Replacements in a minibinder against a Spo0A C-terminal domain-containing protein

The target is a sporulation initiation factor Spo0A C-terminal domain-containing protein from Eubacteriales.

Target sequence, possibly a single domain: MDAEKYIVTKAMLQLGFTPGYNGFFFLRDAVLTTLRDPETLTLITKLIYAPLAKAYGTTAENIEKSIRKAASAVWNRNGGSEKTIAVLNSEYKYSDARPENRELISLICRFVEQAGETFDTDIRSRV

Starting minibinder: MEDFIEYLEINEEEYKKMPPQFKEEFYEILKELYKDGFDEEKFKKLAKAYNEGDLEELYKILQ

Here is the predicted structure of the unmutated complex.
């Protein structure tokens, strides 16, 4: 596994996402795409879901739904959403339901960048 | 590696349904954790934290 995939994978594990859901791997790849080119998130269906759907032999609708399912598992966990929201930090309101996929991807990207700044700037130097 | 999967009480049915390519990605995650110094004791702690939903413990283990 390359270093960028491993860094994002560990971050998602720290946030409580489980690789037992297909949406874990789709979300991991969406985060990687966005870290490499943040403008892709402005056209999420065209620039993220459609390319992933092609790569994995599925539909953009299935990519989107799978990511929502993986995120719902985290937010529906007993006592769970408050800790995930606190870790994801600052600009997300603690009383809100699960963020939509676009916002979730953005929050995970910020979490990964903050962790990289704390331990190492490898992600920034490789982009 | 199979030890971590066996400790995940909730994920067995979802794992059986997982496509082969994602099962391979899951094994690659475990291999990287072994290279990063995880042993069976750390894997047991990780699985327990997942099963309990203990995000603080997940963060500490994966630092």
């Amino acid at each position: 596994m390359d270093a960028e995939k491993y860094i994002v994978t560990k971050a998602m594990l720290q946030l409580g996402f489980t690789p037992g859901y297909n949406g874990f791997f789709f979300l991991r790849d969406a985060v990687l795409t966005t870290l490499r080119d943040p403008e892709t998130l402005t056209l999420i269906t065209k620039l993220i879901y459609a390319p992933l759907a092609k790569a994995y032999g599925t539909t953009a609708e299935n990519i989107e739904k799978s990511i929502r399912k993986a995120a719902s598992a985290v937010w529906n966990r007993n006592g769970g959403s408050e800790k995930t929201i606190a870790v994801l930090n600052s600009e997300y309101k603690y009383s809100d339901a699960r963020p939509e996929n676009r916002e979730l991807i953005s929050l995970i990207c910020r979490f990964v960048e903050q962790a990289g700044e704390t331990f190492d700037t490898d992600i920034r130097s490789r982009v | 590696m199979e030890d971590f999967i066996e400790y995940l009480e909730i994920n067995e049915e979802e794992y059986k349904k997982m496509p082969p390519q994602f099962k391979e990605e899951f094994y690659e995650i475990l291999k990287e954790l072994y290279k990063d110094g995880f042993d069976e004791e750390k894997f047991k702690k990780l699985a327990k934290a997942y099963n309990e939903g203990d995000l603080e413990e997940l963060y500490k283990i994966l630092q």

All structures and binding effects described here are inferred by computation, not observed in experiments.

1. What happens when F changes to I at position 22, in the binder's third helix? Prediction: Computed binding goes down sharply. Binder F22 lies against target N22, F25, F26 and Y56, whereas the mutant cannot be placed reliably on the target. Isoleucine is also hydrophobic, but its branched shape may be a poor substitute for a flat ring in this largely aromatic patch. The starting sequence remains the working design.

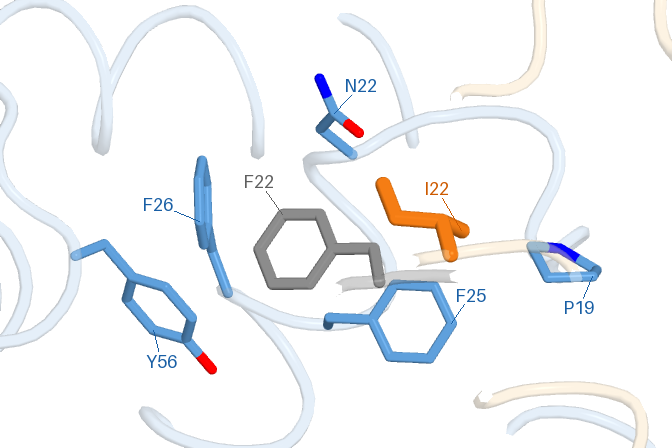
F to I at binder position 22, with the old side chain gray, the new one orange, and target P19, N22, F25, F26 and Y56 blue. In every panel, a dashed line is a polar contact in that particular model; some don't hold up in repeat predictions, and the text doesn't count them.

2. How does F to L at position 22 fare? Prediction: The predicted effect is negative, and F22 stays. Leucine generally suits a helix better than isoleucine does, yet this mutant also lacks a dependable bound structure. Hydrophobic character alone seems insufficient beside target F25, F26 and Y56.

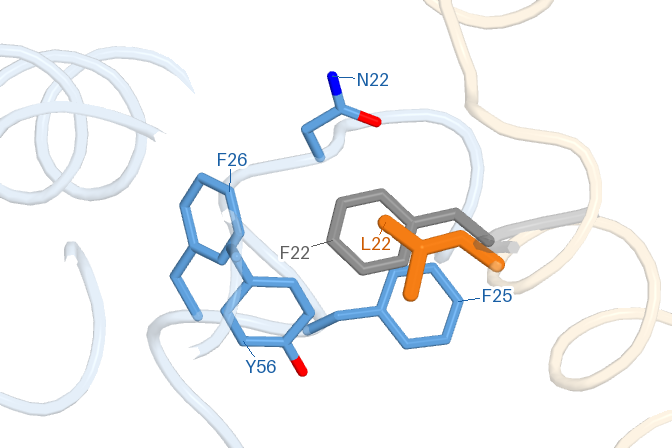
F to L at binder position 22, beside target N22, F25, F26 and Y56.

3. What if F to H at position 22 comes with K to E at position 42, in helix 4, and L to I at position 58, in helix 5? Prediction: Computed binding goes up. Binder H22 keeps the packing against target F25, F26 and Y56 and adds hydrogen bonds to target N22 and Y56. Binder position 42 has no lasting contact before or after, while I58 settles against target Q14, which L58 only grazed. Binder K17 and M18 also gain contact with target N22. A ring that can hydrogen-bond is a plausible explanation, but the replacements arrive together and none can take sole credit. All three enter the working design.

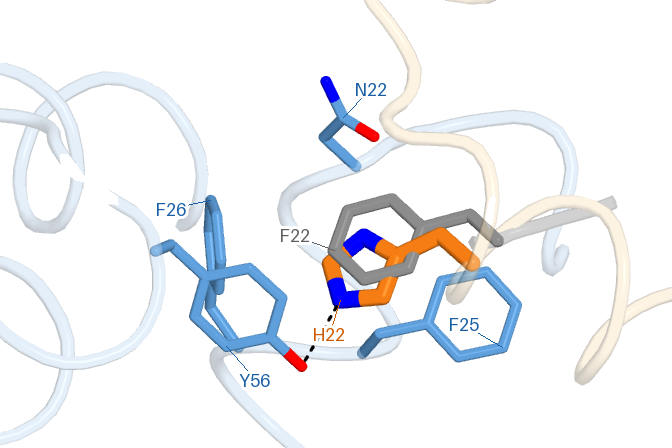
F to H at binder position 22, among target N22, F25, F26 and Y56.

4. What follows from P to M at position 19, in the binder loop before helix 3? Prediction: The predicted effect is positive, and M19 is carried forward. The proline rested on target Y56. Methionine keeps that contact, reaches target F26 and makes a backbone hydrogen bond to target N22. Its flexible side chain probably covers the aromatic patch more fully, and removing proline frees a backbone NH. Binder H22 also gains packing against target N22, and binder F26 against target G20.

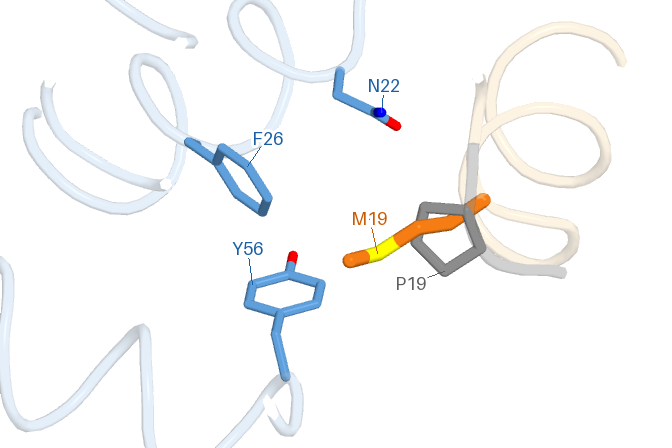
P to M at binder position 19, with target N22, F26 and Y56.

5. What does N to Q at position 51, in the binder's fourth helix, do? Prediction: Computed binding goes down steeply, so N51 is retained. Glutamine is the same kind of amide, one methylene longer, and neither residue holds a contact with the target. Binder F26 loses its packing against target G20, but the contacts do not explain so large a drop.

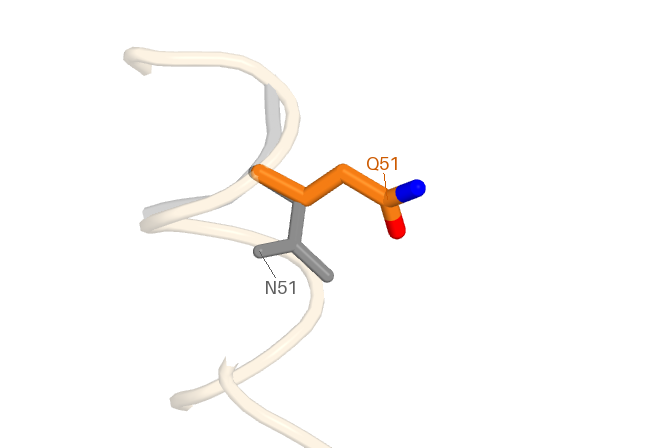
N to Q at binder position 51, with no target residue near enough to draw.

6. How does the binder respond to I to K at position 29, in helix 3? Prediction: The predicted effect is strongly negative. Binder I29 sits against target T9, P19 and F25, a mostly nonpolar surface, and with lysine no trustworthy complex emerges. The likely cost is burying a charge where there is little to compensate for its lost water. The working design keeps I29.

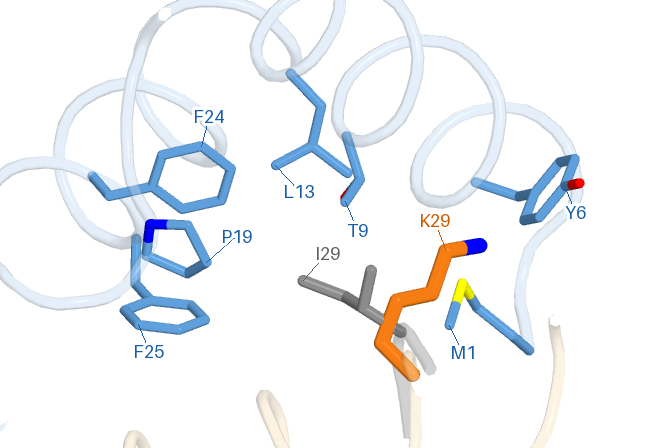
I to K at binder position 29, near target residues including T9, P19 and F25.

7. And what of I to L at position 29? Prediction: Computed binding goes down, and I29 again stays. Leucine still touches target T9 and P19 and picks up Y6 and L13, but it gives up target F25. The contact between binder F26 and target G20 goes too. Since these side chains are equal in size, the site appears to care about shape as well as nonpolar character.

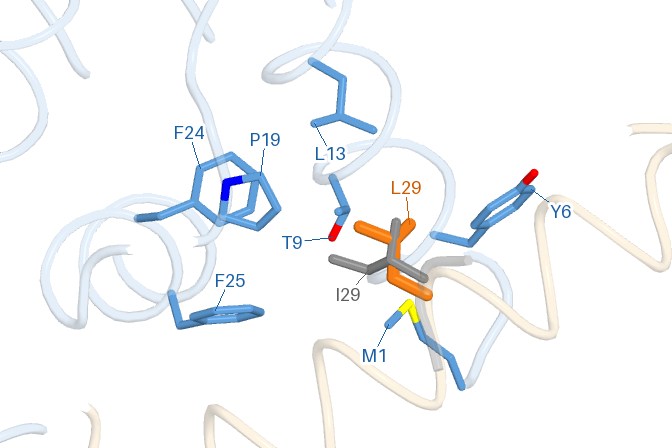
I to L at binder position 29, near target residues including Y6, T9, L13, P19 and F25.

8. What comes of combining L to S at position 8 and M to N at position 18, both in binder loops, with L to I at position 55, in helix 5? Prediction: There is a large negative effect on predicted binding, and none is adopted. In the working design, L8 only brushes target T18, M18 spreads over target P19, G20, Y21, N22 and F25, and L55 meets target L15, T84 and V87. The mutant's placement is uncertain. Exchanging a broadly packed methionine for a short polar amide is a reasonable suspect, though its share cannot be separated from the others.

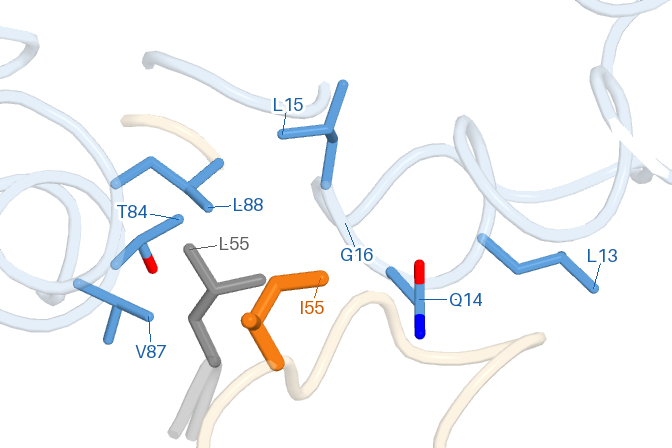
L to I at binder position 55, with the mutant overlaid on the earlier pose near target residues including L15, T84 and V87.

9. What is the effect of E to K at position 2, in the binder's first helix? Prediction: Computed binding is essentially unchanged. Neither side chain engages the target steadily, which may be why the charge reversal is tolerated. Binder L55 gains packing against target N78 and Y94 without evident benefit, and the working design keeps E2.

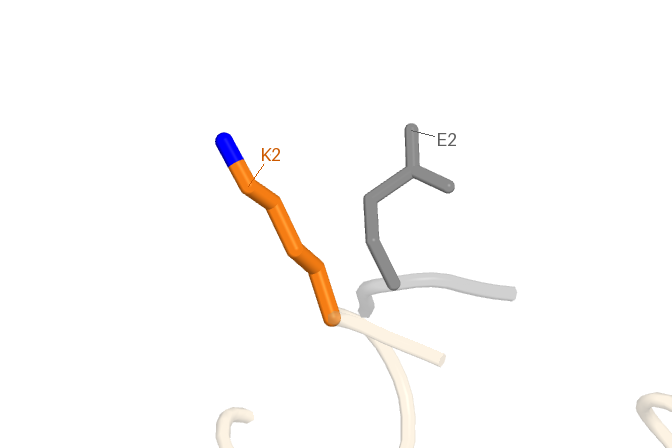
E to K at binder position 2, with no target residue within drawing range.

10. Where does I to F at position 58, in helix 5, take the binder? Prediction: Computed binding goes far down. Binder I58 leans on target Q14, but the larger phenylalanine finds no stable partner on the target. Binder D36 also loses its hydrogen bond to target Y6 and its salt bridge to target K10, and binder Y50 comes away from target L13. These scattered losses suggest that the bulky ring shifts how the helices sit. I58 stays.

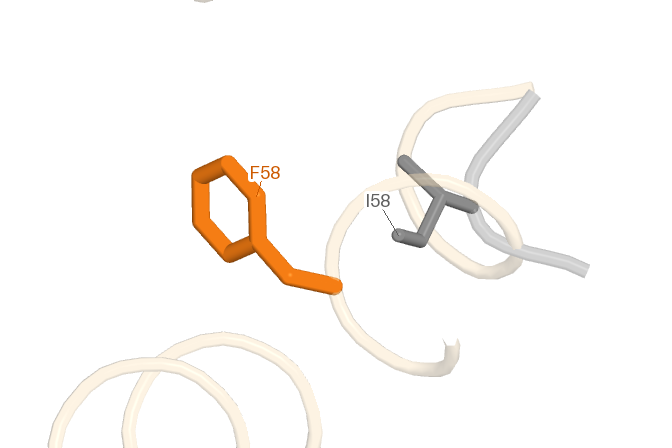
I to F at binder position 58, with the old binder overlaid on the new pose and no target residue close enough to show.

11. What about I to T at position 10, in a binder loop? Prediction: The predicted effect is negative, and I10 is kept. Isoleucine skims target G20, while the smaller, more polar threonine makes no persistent contact. Binder F4, L8 and Y15 gain contacts around target P19 and G20. However, binder K17 loses its backbone hydrogen bond to target N22, binder M19 leaves target F26, and binder F26 leaves target G20. The region seems to rearrange, giving up more than it gains.

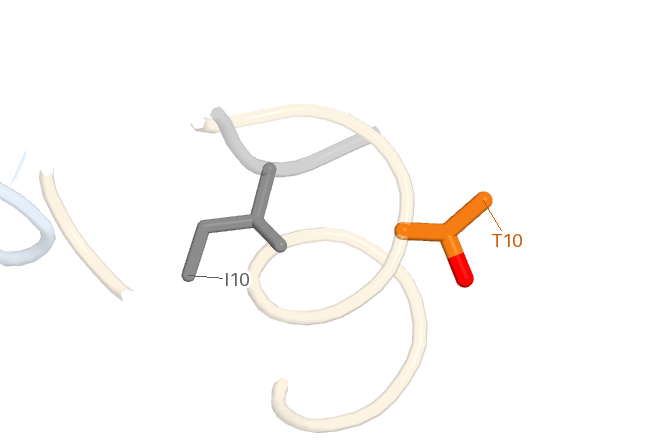
I to T at binder position 10, with the old binder superimposed on the new pose and no target residue near enough to draw.

12. How does E to D at position 25, in the binder's third helix, turn out? Prediction: Computed binding goes down, leaving E25 in place. Both acids lie against target F25 and form a salt bridge with target R28, although binder F26 loses touch with target G20 in the mutant. Aspartate's shorter reach may make the same interactions less comfortable, but the contacts alone do not settle this.

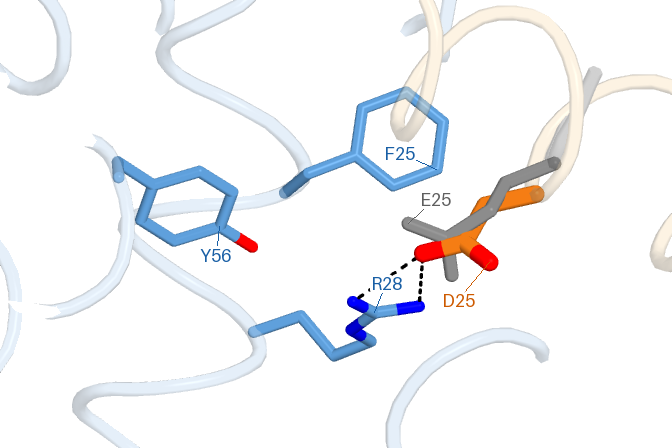
E to D at binder position 25, with target F25, R28 and Y56.

13. What happens with D to E at position 36, farther along that helix? Prediction: Computed binding goes up. In the working design, D36 hydrogen-bonds to target Y6 and pairs with the charge of target K10. Glutamate preserves both interactions and also rests against Y6. Its extra methylene plausibly lets it lie along the ring while the carboxylate still reaches its partners. E36 joins the working design.

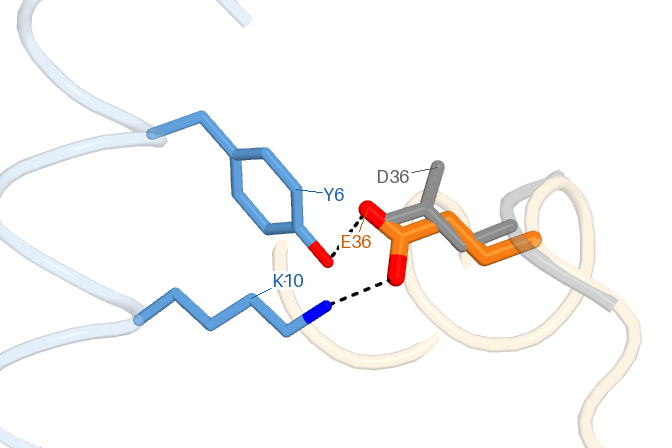
D to E at binder position 36, beside target Y6 and K10.

14. What results from D to S at position 39, in the binder loop after helix 3? Prediction: The effect on predicted binding is negative, so D39 remains. Neither residue is in sustained contact with the target. Elsewhere, binder L8 and I10 gain packing around target P19, while binder K17 loses its hydrogen bond to target N22 and binder Y50 its packing against target L13. An indirect effect through the loop's shape is possible, but the cause is unclear.

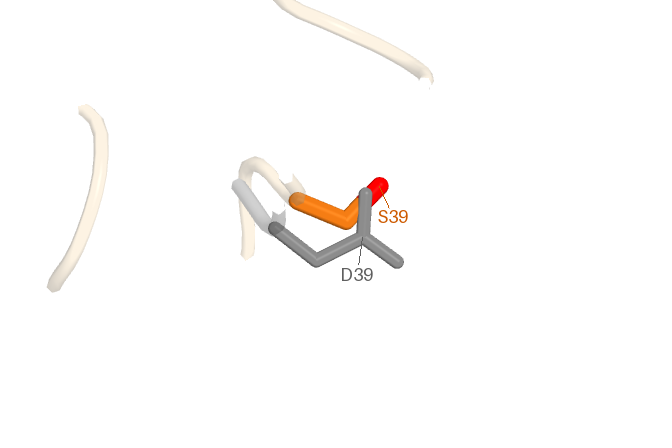
D to S at binder position 39, with no target residue close enough to appear.

15. How does M to N at position 19, in the loop before helix 3, affect the binder? Prediction: Computed binding goes down, and M19 is retained. Asparagine keeps the backbone hydrogen bond to target N22 but loses the packing against target F26 and Y56. Binder K17 also lets go of target N22, while binder L8, I10 and Y15 gain contacts around target P19 and G20. Taken with the earlier proline, this suggests that methionine's long nonpolar side chain contributes beyond the backbone bond.

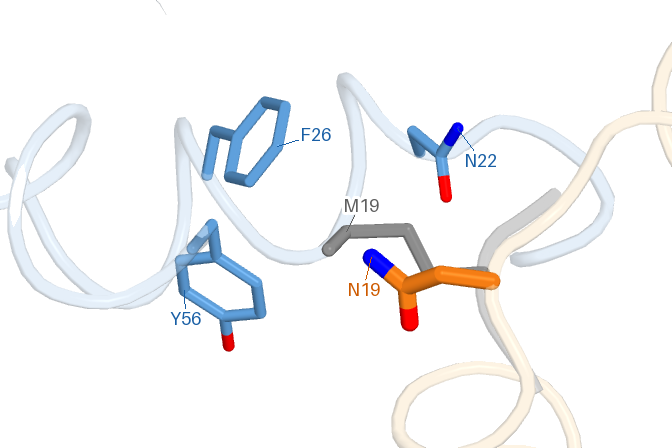
M to N at binder position 19, with target N22, F26 and Y56.

16. What does H to N at position 22 do to the binder? Prediction: The predicted effect is negative by a wide margin, and H22 stays. Histidine hydrogen-bonds to target N22 and Y56 while nestling against target F25, F26 and Y56. Asparagine offers similar polar groups, yet the mutant has no well-defined position on the target. With isoleucine and leucine also disfavored, the simplest inference is that this site prefers an aromatic ring.

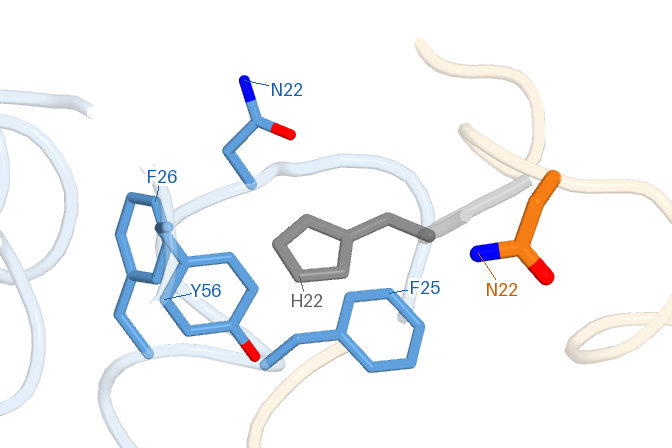
H to N at binder position 22, with the mutant overlaid on the earlier pose beside target N22, F25, F26 and Y56.

17. What if H to N at position 22 is accompanied by I to V at position 10 and N to Q at position 51? Prediction: Computed binding goes down heavily, and the working design is unchanged. Binder I10 and N51 have no regular target partners at this stage, while H22 occupies the aromatic patch. The mutant yields no reliable bound arrangement. The replacements at 22 and 51 were each strongly unfavorable alone, so either could contribute, and the role of valine is unknown.

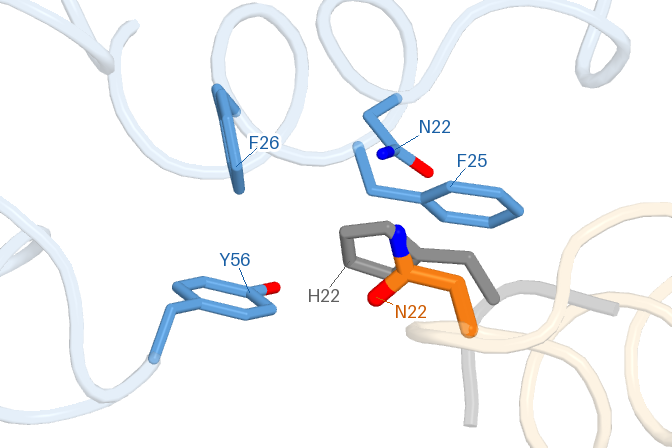
H to N at binder position 22, shown with target N22, F25, F26 and Y56.

The best design overall carries P to M at position 19, F to H at position 22, D to E at position 36, K to E at position 42 and L to I at position 58. Its computed binding is far above that of the starting design, and its interface is modelled with confidence.

Final sequence: MEDFIEYLEINEEEYKKMMPQHKEEFYEILKELYKEGFDEEEFKKLAKAYNEGDLEEIYKILQ

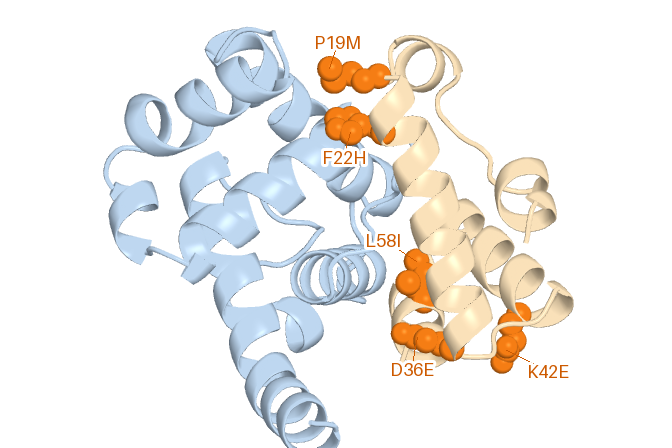
The whole final complex, with the target pale blue, the binder pale orange and side chains that differ from the start as orange spheres.

What, then, does this target want from a binder? Around target N22, F25, F26 and Y56, the predictions favor a ring at binder position 22, with histidine also supplying hydrogen bonds, and a long nonpolar side chain such as methionine at position 19. Binder M18 covers the neighboring target loop, though it is never tested alone.

Along binder helix 3, they favor isoleucine at position 29, against target T9, P19 and F25. They prefer glutamate to aspartate at positions 25 and 36, facing target R28 and K10 respectively. Binder Y50, L55, I58, Y59 and L62 form the other side of the modelled interface, with Y50 hydrogen-bonding to the backbone of target L13 and F17, and the last three gathering around target Q14.

The predictions argue against aliphatic or small amide side chains at binder position 22, asparagine at 19, lysine at 29 and a bulky ring at 58. They also favor keeping binder I10, D39 and N51, where even modest replacements lower computed binding despite little or no direct contact with the target.